# Side chains at a nanobody–toxin interface

The starting design is a 120-residue nanobody modelled across strands, helices and loops of its target, a RelE/ParE family toxin from a type II toxin-antitoxin system of Thermaceae. All structures and binding outcomes here are predictions, with no measurements behind them.

Target: MAANYQVLLYEDAKGRSQIKSWLEELKQTNPSLYAKARWMLKELLPTIGPDLKEPWAKHIEGPVWELRHRSGIRIYYWRQEKTVFVAAAGEVKQRDKADRELIDYALRAYTELNSED

Starting binder: QLQLVESGGGLVQAGGSLRLSCTASGRAYYMGWFRQGPGKEREFVARINIILNKKYYADSVKGRFTISRDNAKNTLYLQMNSLKSEDTAVYYCAARTDLFTEYQGYYDSWGKGTRVTVSS

Numbering runs sequentially along each chain, not by an antibody scheme. Binder Ile51, Leu52 and Leu99 rest on the target's strands around Leu8, while binder Phe100 lies between strand residue Leu9 and the neighbouring helices. Binder Arg96 and Lys54 form salt bridges with target Glu11 and Asp117, respectively. Each candidate is compared with its parent, the best design so far.

1. Binder Phe100 packs against target Leu9, Leu23, Arg38, Leu41 and Lys42. What's the verdict on Phe100 to Pro? Unfavourable, with much weaker predicted binding. The candidate has no reliable placement on the target. Proline removes the aromatic ring and constrains the backbone, and either effect could unsettle this loop.

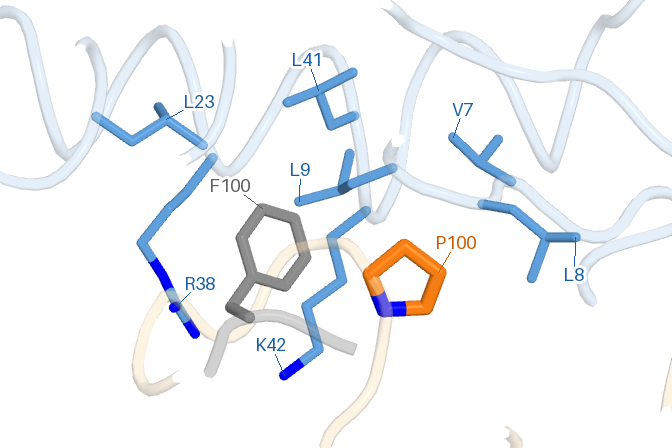
Phe100 to Pro overlaid on the parent's pose, with the old side chain gray, the new one orange and target residues, including Leu9, Leu41 and Lys42, blue. In every panel, a dashed line is a polar contact in that particular model; the text goes by what most predictions agree on, which may be fewer bonds.

2. Binder Asn49 only grazes target Leu8. True or false: Asn49 to Asp strengthens binding. False; predicted binding gets weaker. The binder's position becomes uncertain, perhaps because a charge is poorly accommodated beside a nonpolar leucine.

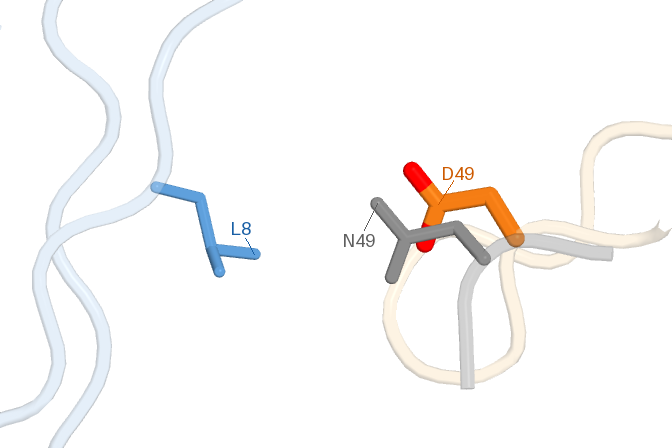
Asn49 to Asp beside target Leu8.

3. Binder Arg27 makes no lasting target contact. Is Arg27 to Asn affinity-enhancing, affinity-reducing or neutral? Neutral, as modelled. Asparagine finds no regular partner either, so the position probably contributes little to the interface.

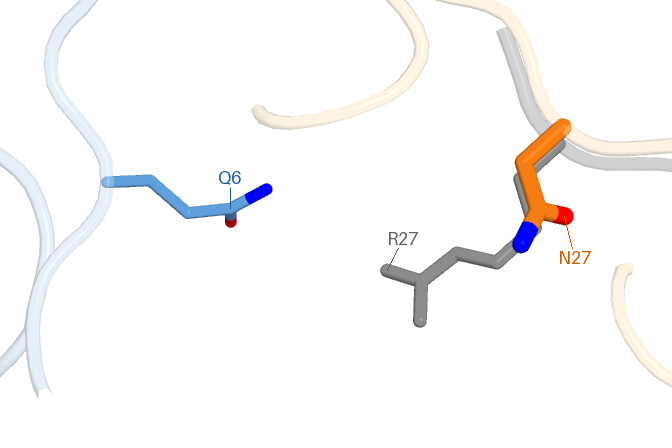
Arg27 to Asn, with target Gln6.

4. Binder Gln104 lies along target Gly15, Arg16 and Ser17, hydrogen bonding to Ser21 and the Ser17 backbone. Does Gln104 to Pro give a stronger binder than the parent? No, the two are predicted to be about equivalent. Proline loses those bonds but rests against target Ser17 and Lys20, which may compensate.

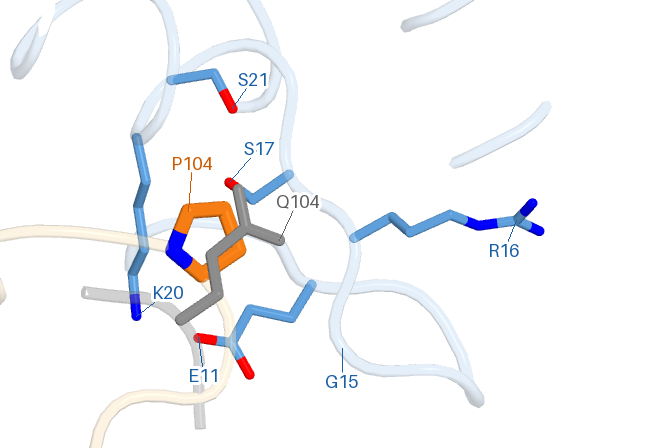
Gln104 to Pro, with target Arg16, Ser17, Lys20 and Ser21.

5. Binder Tyr30 brushes target Glu11. Which tag fits Tyr30 to Arg: better, worse or tie? Worse, by a wide predicted margin. No dependable bound arrangement emerges, although arginine could in principle pair with glutamate. Tyrosine's slight contact does not explain so large a loss.

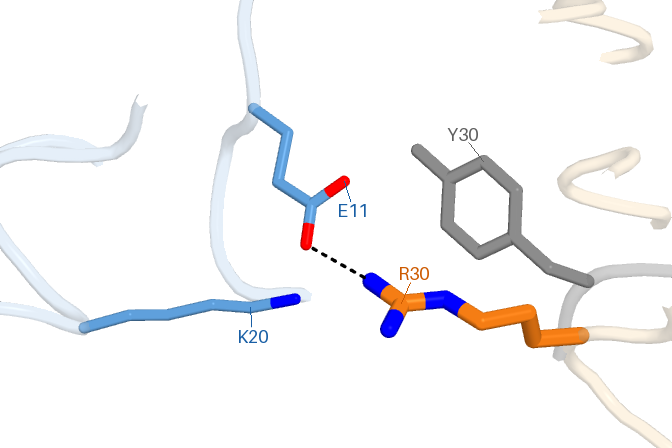
Tyr30 to Arg, with target Glu11 and Lys20.

6. Binder Tyr30 and Asn49 lightly touch target Glu11 and Leu8, respectively. Is a candidate combining Tyr30 to Gln with Asn49 to Ile likely to gain or lose affinity? It is predicted to gain a great deal, and becomes the parent. Ile49 settles against Leu8, while Gln30 has no consistent partner. Binder Tyr56 gains packing and a hydrogen bond with target Glu112, binder Leu99 trades target Leu8 for Gln6, and binder Ile51 leaves both. The nonpolar match between Ile49 and Leu8 plausibly helps, but neither substitution can be credited alone.

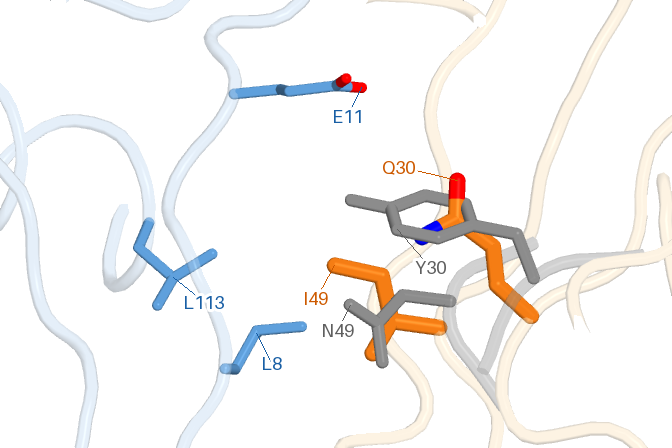
Asn49 to Ile and Tyr30 to Gln, with target Leu8, Glu11 and Leu113.

7. In this parent, binder Glu102 touches and hydrogen bonds to target Tyr34 and forms a salt bridge with Arg38. What's the verdict on Glu102 to Ile? Favourable: predicted binding improves, and the substitution is carried forward. Isoleucine nestles against target Leu23, Glu24 and Tyr34, and binder Phe100 reaches target Val7. Nonpolar packing on these helices apparently outweighs the lost polar contacts, which include hydrogen bonds from binder Thr101 and Tyr103 to target Lys20 and Lys27.

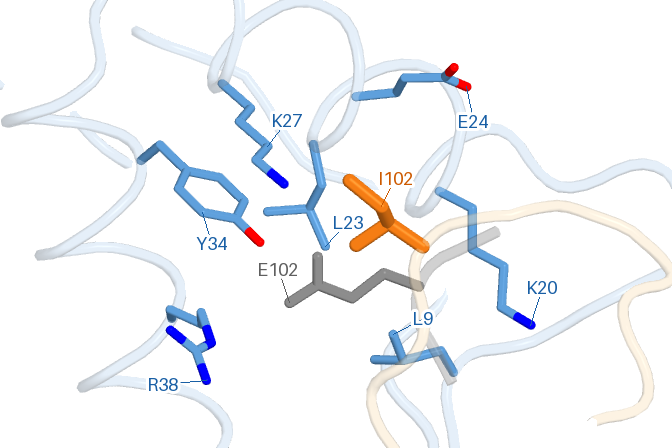
Glu102 to Ile among target Leu23, Glu24, Tyr34 and Arg38.

8. Binder Tyr56 lies against target Ala13 and Glu112, hydrogen bonding to the latter. True or false: Tyr56 to Trp strengthens binding. False; computed binding weakens. Tryptophan keeps those interactions and adds target Leu113, so the contacts do not account for the decline. The larger ring may fit less comfortably.

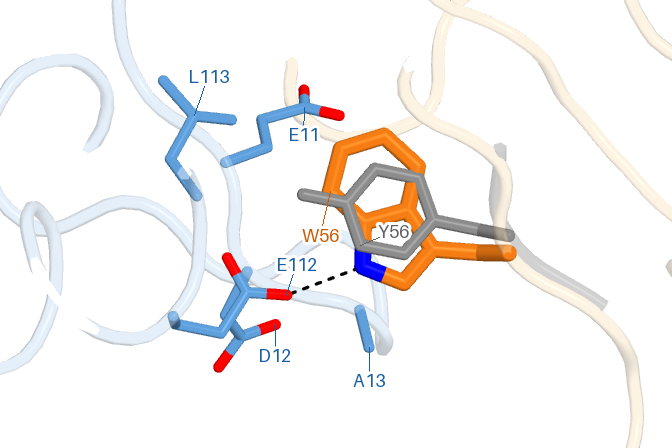
Tyr56 to Trp, with target Ala13, Glu112 and Leu113.

9. Binder Phe100 now contacts target Val7, Leu9, Leu41 and Lys42. How would you classify Phe100 to Thr: affinity-enhancing, affinity-reducing or neutral? Neutral in the prediction, so the parent keeps phenylalanine. Threonine touches Lys42 and hydrogen bonds to target Arg38 through both side chain and backbone. These bonds may offset the missing ring, helped by new contacts from binder Tyr29 to target Leu8 and binder Tyr103 to target Lys27.

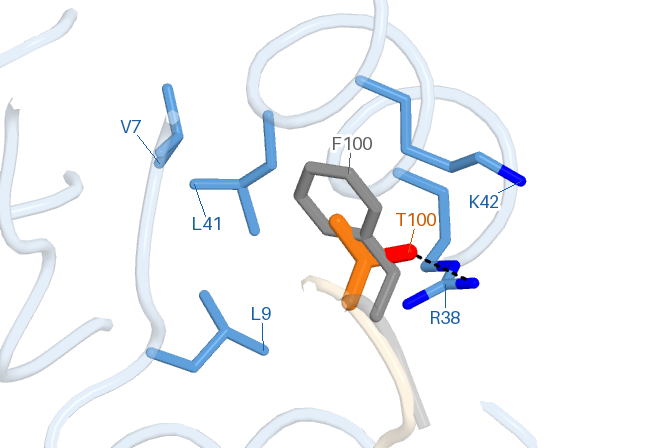
Phe100 to Thr, with target Leu9, Arg38, Leu41 and Lys42.

10. Binder Leu52 sits among target Leu8, Gln80, Glu81 and Leu113, and Phe100 has the partners just described. Does Leu52 to Thr with Phe100 to Trp make a stronger binder? No, it is predicted to be far weaker. Tryptophan retains phenylalanine's partners, whereas Thr52 scarcely reaches Leu8, Gln80 and Glu81. Lost packing at 52 is a plausible cause, though the bulkier ring could also contribute.

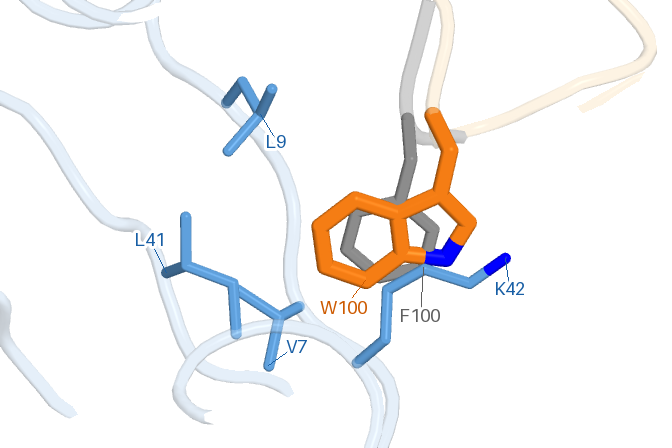
Phe100 to Trp, with target Val7, Leu9, Leu41 and Lys42.

11. Binder Tyr29 rests on target Gln6. Binder Lys54 touches target Leu113, pairs with Asp117 and hydrogen bonds to the backbones of Glu112 and Ser115. Is Tyr29 to Ser with Lys54 to Thr better, worse or a tie? Much worse, as modelled. Ser29 loses regular contact, Thr54 merely skims Leu113, and binder Tyr56 lets go of Glu112. Threonine is probably too short to hold the target's C-terminal stretch, but the two substitutions' effects cannot be separated.

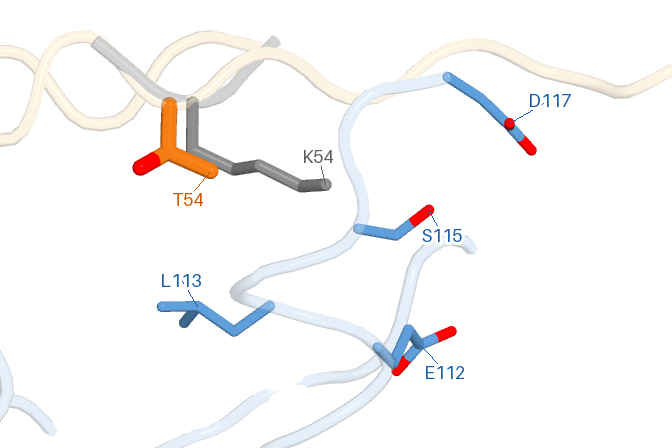
Lys54 to Thr, with target Glu112, Leu113, Ser115 and Asp117.

12. Binder Ile51 leans on target Val84. Is Ile51 to Val likely to gain or lose affinity? Likely neither; predicted affinity holds, and the parent stays. Valine contacts target Gln6 and Val84, although binder Lys54 loses its bond to the target's Glu112 backbone. A smaller branched side chain seems sufficient on these strands.

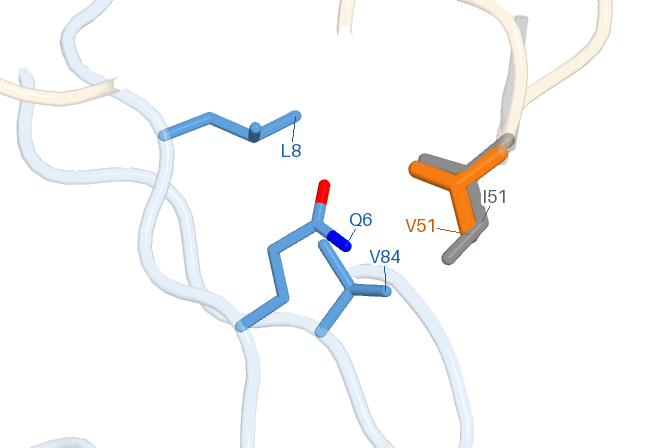
Ile51 to Val, with target Gln6, Leu8 and Val84.

13. Binder Arg96 pairs with target Glu11 near the like-charged Lys20, while binder Phe100 contacts target Val7, Leu9, Leu41 and Lys42. What's the verdict on Arg96 to Glu with Phe100 to Tyr? Unfavourable, with far weaker computed binding. Glu96 pairs with Lys20 but faces Glu11's negative charge. Tyr100 loses Val7 and adds hydrogen bonds with target Tyr34, Arg38 and Leu41, while binder Lys54 and Gln104 shed contacts. The charge reversal, the cost of burying a hydroxyl, or both could be responsible.

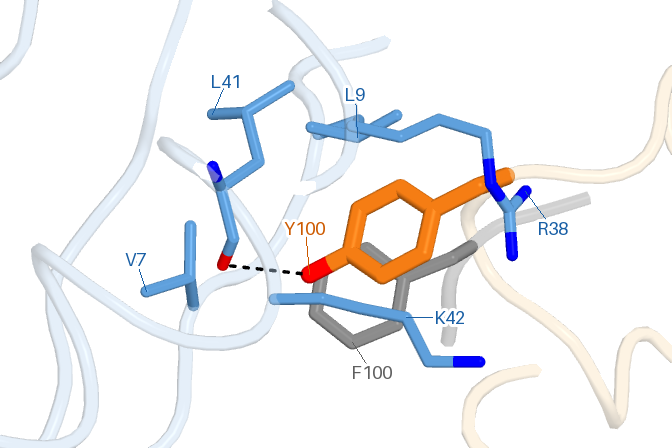
Phe100 to Tyr, with target Leu9, Arg38, Leu41 and Lys42.

14. Binder Ile102 fits against target Leu23, Glu24 and Tyr34. True or false: Ile102 to Gln strengthens binding. False; predicted binding falls sharply. Glutamine keeps only Glu24, and contacts shift elsewhere, with binder Gln104 losing its bond to the target's Ser17 backbone. A polar amide probably covers Leu23 and Tyr34 less well than a branched hydrocarbon does.

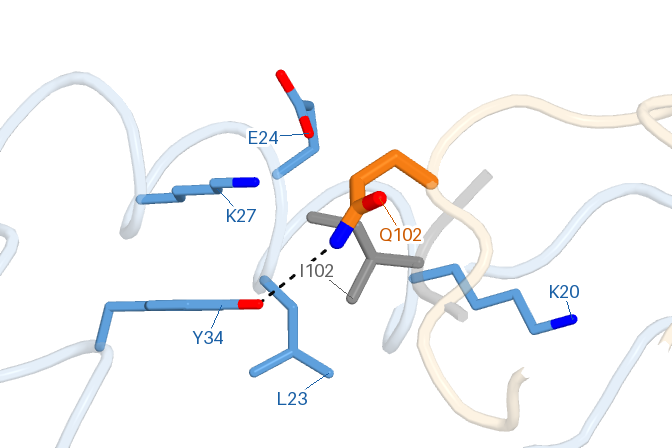
Ile102 to Gln, with target Leu23, Glu24 and Tyr34.

15. Binder Tyr29 lies against target Gln6. Is Tyr29 to Lys affinity-enhancing, affinity-reducing or neutral? It is computed to be neutral and is not kept. Lysine hydrogen bonds to Gln6 and, among other shifts, binder Asp98 pairs with target Lys42 while binder Leu52 leaves target Leu8. The gains and losses appear to balance.

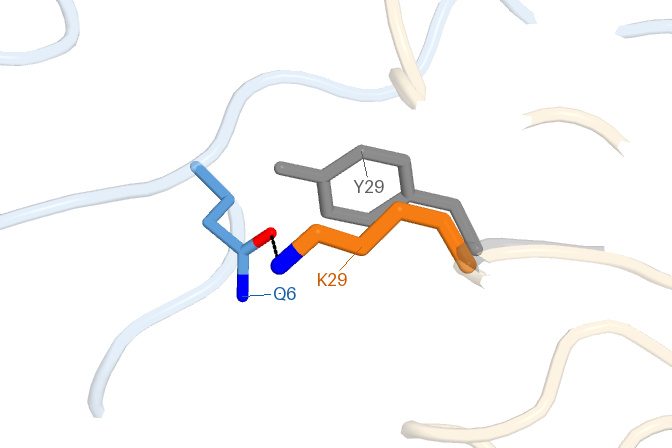
Tyr29 to Lys beside target Gln6.

16. Binder Arg47 hydrogen bonds to the backbone of target Asp12. Does Arg47 to His give a stronger binder than the parent? Yes, it is predicted to be stronger and takes over as parent. Histidine makes no persistent target contact, but binder Phe100 exchanges target Val7 for Leu23, Tyr34 and Arg38. The benefit may be indirect, with the shorter side chain letting the binder settle against the helices.

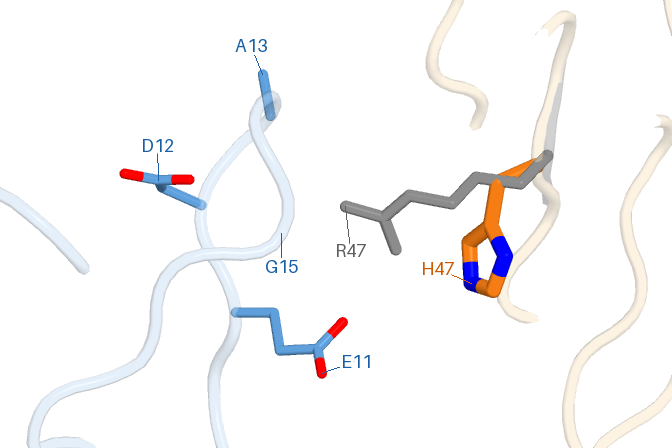
Arg47 to His, with target Glu11, Asp12 and Ala13.

17. Binder Phe100 is now surrounded by target Leu9, Leu23, Tyr34, Arg38, Leu41 and Lys42. Which tag fits Phe100 to Leu: better, worse or tie? Far worse in the prediction, with no trustworthy placement on the target. Size alone cannot explain this, since threonine is tolerated in an earlier parent. Leucine may offer neither the ring's broad packing nor threonine's compensating hydrogen bonds.

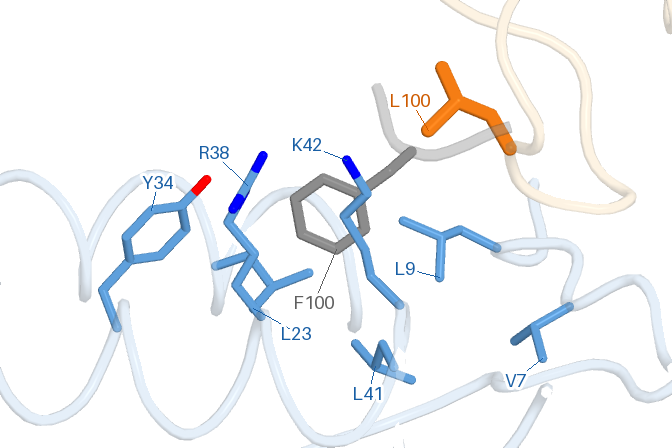
Phe100 to Leu overlaid on the parent's pose, with target Leu9, Leu23, Tyr34 and Arg38.

18. Binder Ile102 now touches target Leu23, Glu24, Lys27 and Tyr34. Is Ile102 to Lys likely to gain or lose affinity? It is expected to lose heavily. Lysine holds no stable contact, even with Glu24, and binder Leu52, Leu99 and Tyr103 lose packing too. A positive charge probably suits neither the nonpolar patch nor the adjacent Lys27.

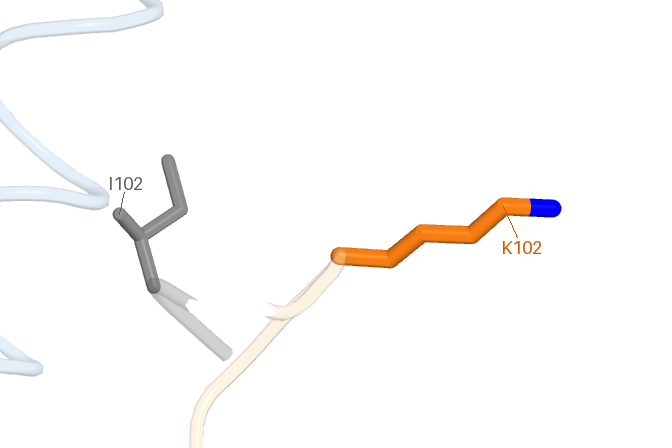
Ile102 to Lys with the parent overlaid on the candidate's pose, and no target residue near enough to draw.

19. Binder Ile49 now only brushes target Leu8 and Leu113. Binder Gln104 lies along target Arg16 and Ser17, hydrogen bonding to Ser21 and the Ser17 backbone. What's the verdict on Ile49 to Val with Gln104 to His? Unfavourable: modelled binding is much weaker. The complex is too uncertain for contacts to be assigned. Valine's shorter reach or histidine's bulky ring could matter, but neither is tested alone.

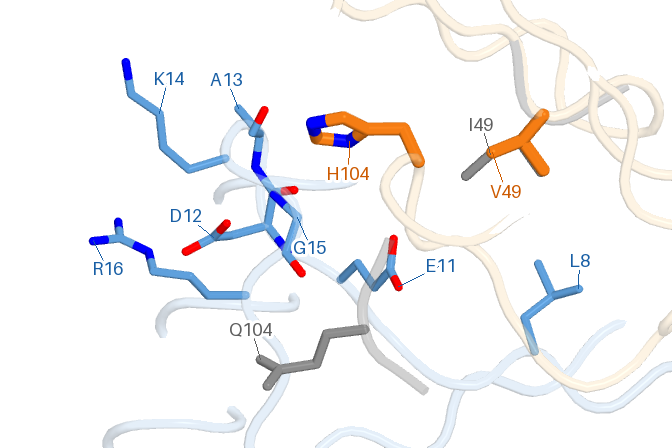
Gln104 to His and Ile49 to Val overlaid on the parent's pose, with target Leu8, Glu11, Gly15 and Arg16.

The best design overall is candidate 16, predicted to bind far better than the start. It carries Tyr30 to Gln, Arg47 to His, Asn49 to Ile and Glu102 to Ile.

Final binder: QLQLVESGGGLVQAGGSLRLSCTASGRAYQMGWFRQGPGKEREFVAHIIIILNKKYYADSVKGRFTISRDNAKNTLYLQMNSLKSEDTAVYYCAARTDLFTIYQGYYDSWGKGTRVTVSS

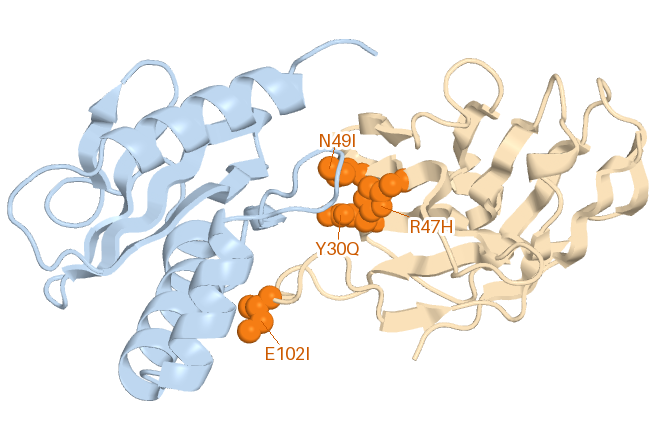
The final complex, with the target pale blue, the binder pale orange and side chains that differ from the start as orange spheres.

The predictions favour a binder that covers the target's helical patch around Leu23 and Tyr34 with phenylalanine at 100 and a branched nonpolar isoleucine at 102. On the strands around target Leu8 and Val84, they favour aliphatic binder residues: Leu52, isoleucine or valine at 51, and Ile49, whose benefit is seen only together with Gln30. Histidine is preferred to arginine at binder position 47, despite giving up a hydrogen bond.

Polar contacts border this packing in the best model. Binder Lys54 and Tyr56 hold the target around Glu112, binder Arg96 pairs with target Glu11, and binder Gln104 bonds to target Ser17 and Ser21. There is some latitude, since Asn27, Lys29, Thr100 and Pro104 each leave the binder's predicted affinity about level with its parent's.

In the binder, the predictions argue against proline or leucine at 100, polar or charged residues at 102, aspartate at 49, arginine at 30 and tryptophan at 56. Shortening Leu52 or Lys54, reversing the charge at 96, and combining Val49 with His104 also look risky, though that evidence comes only from paired substitutions.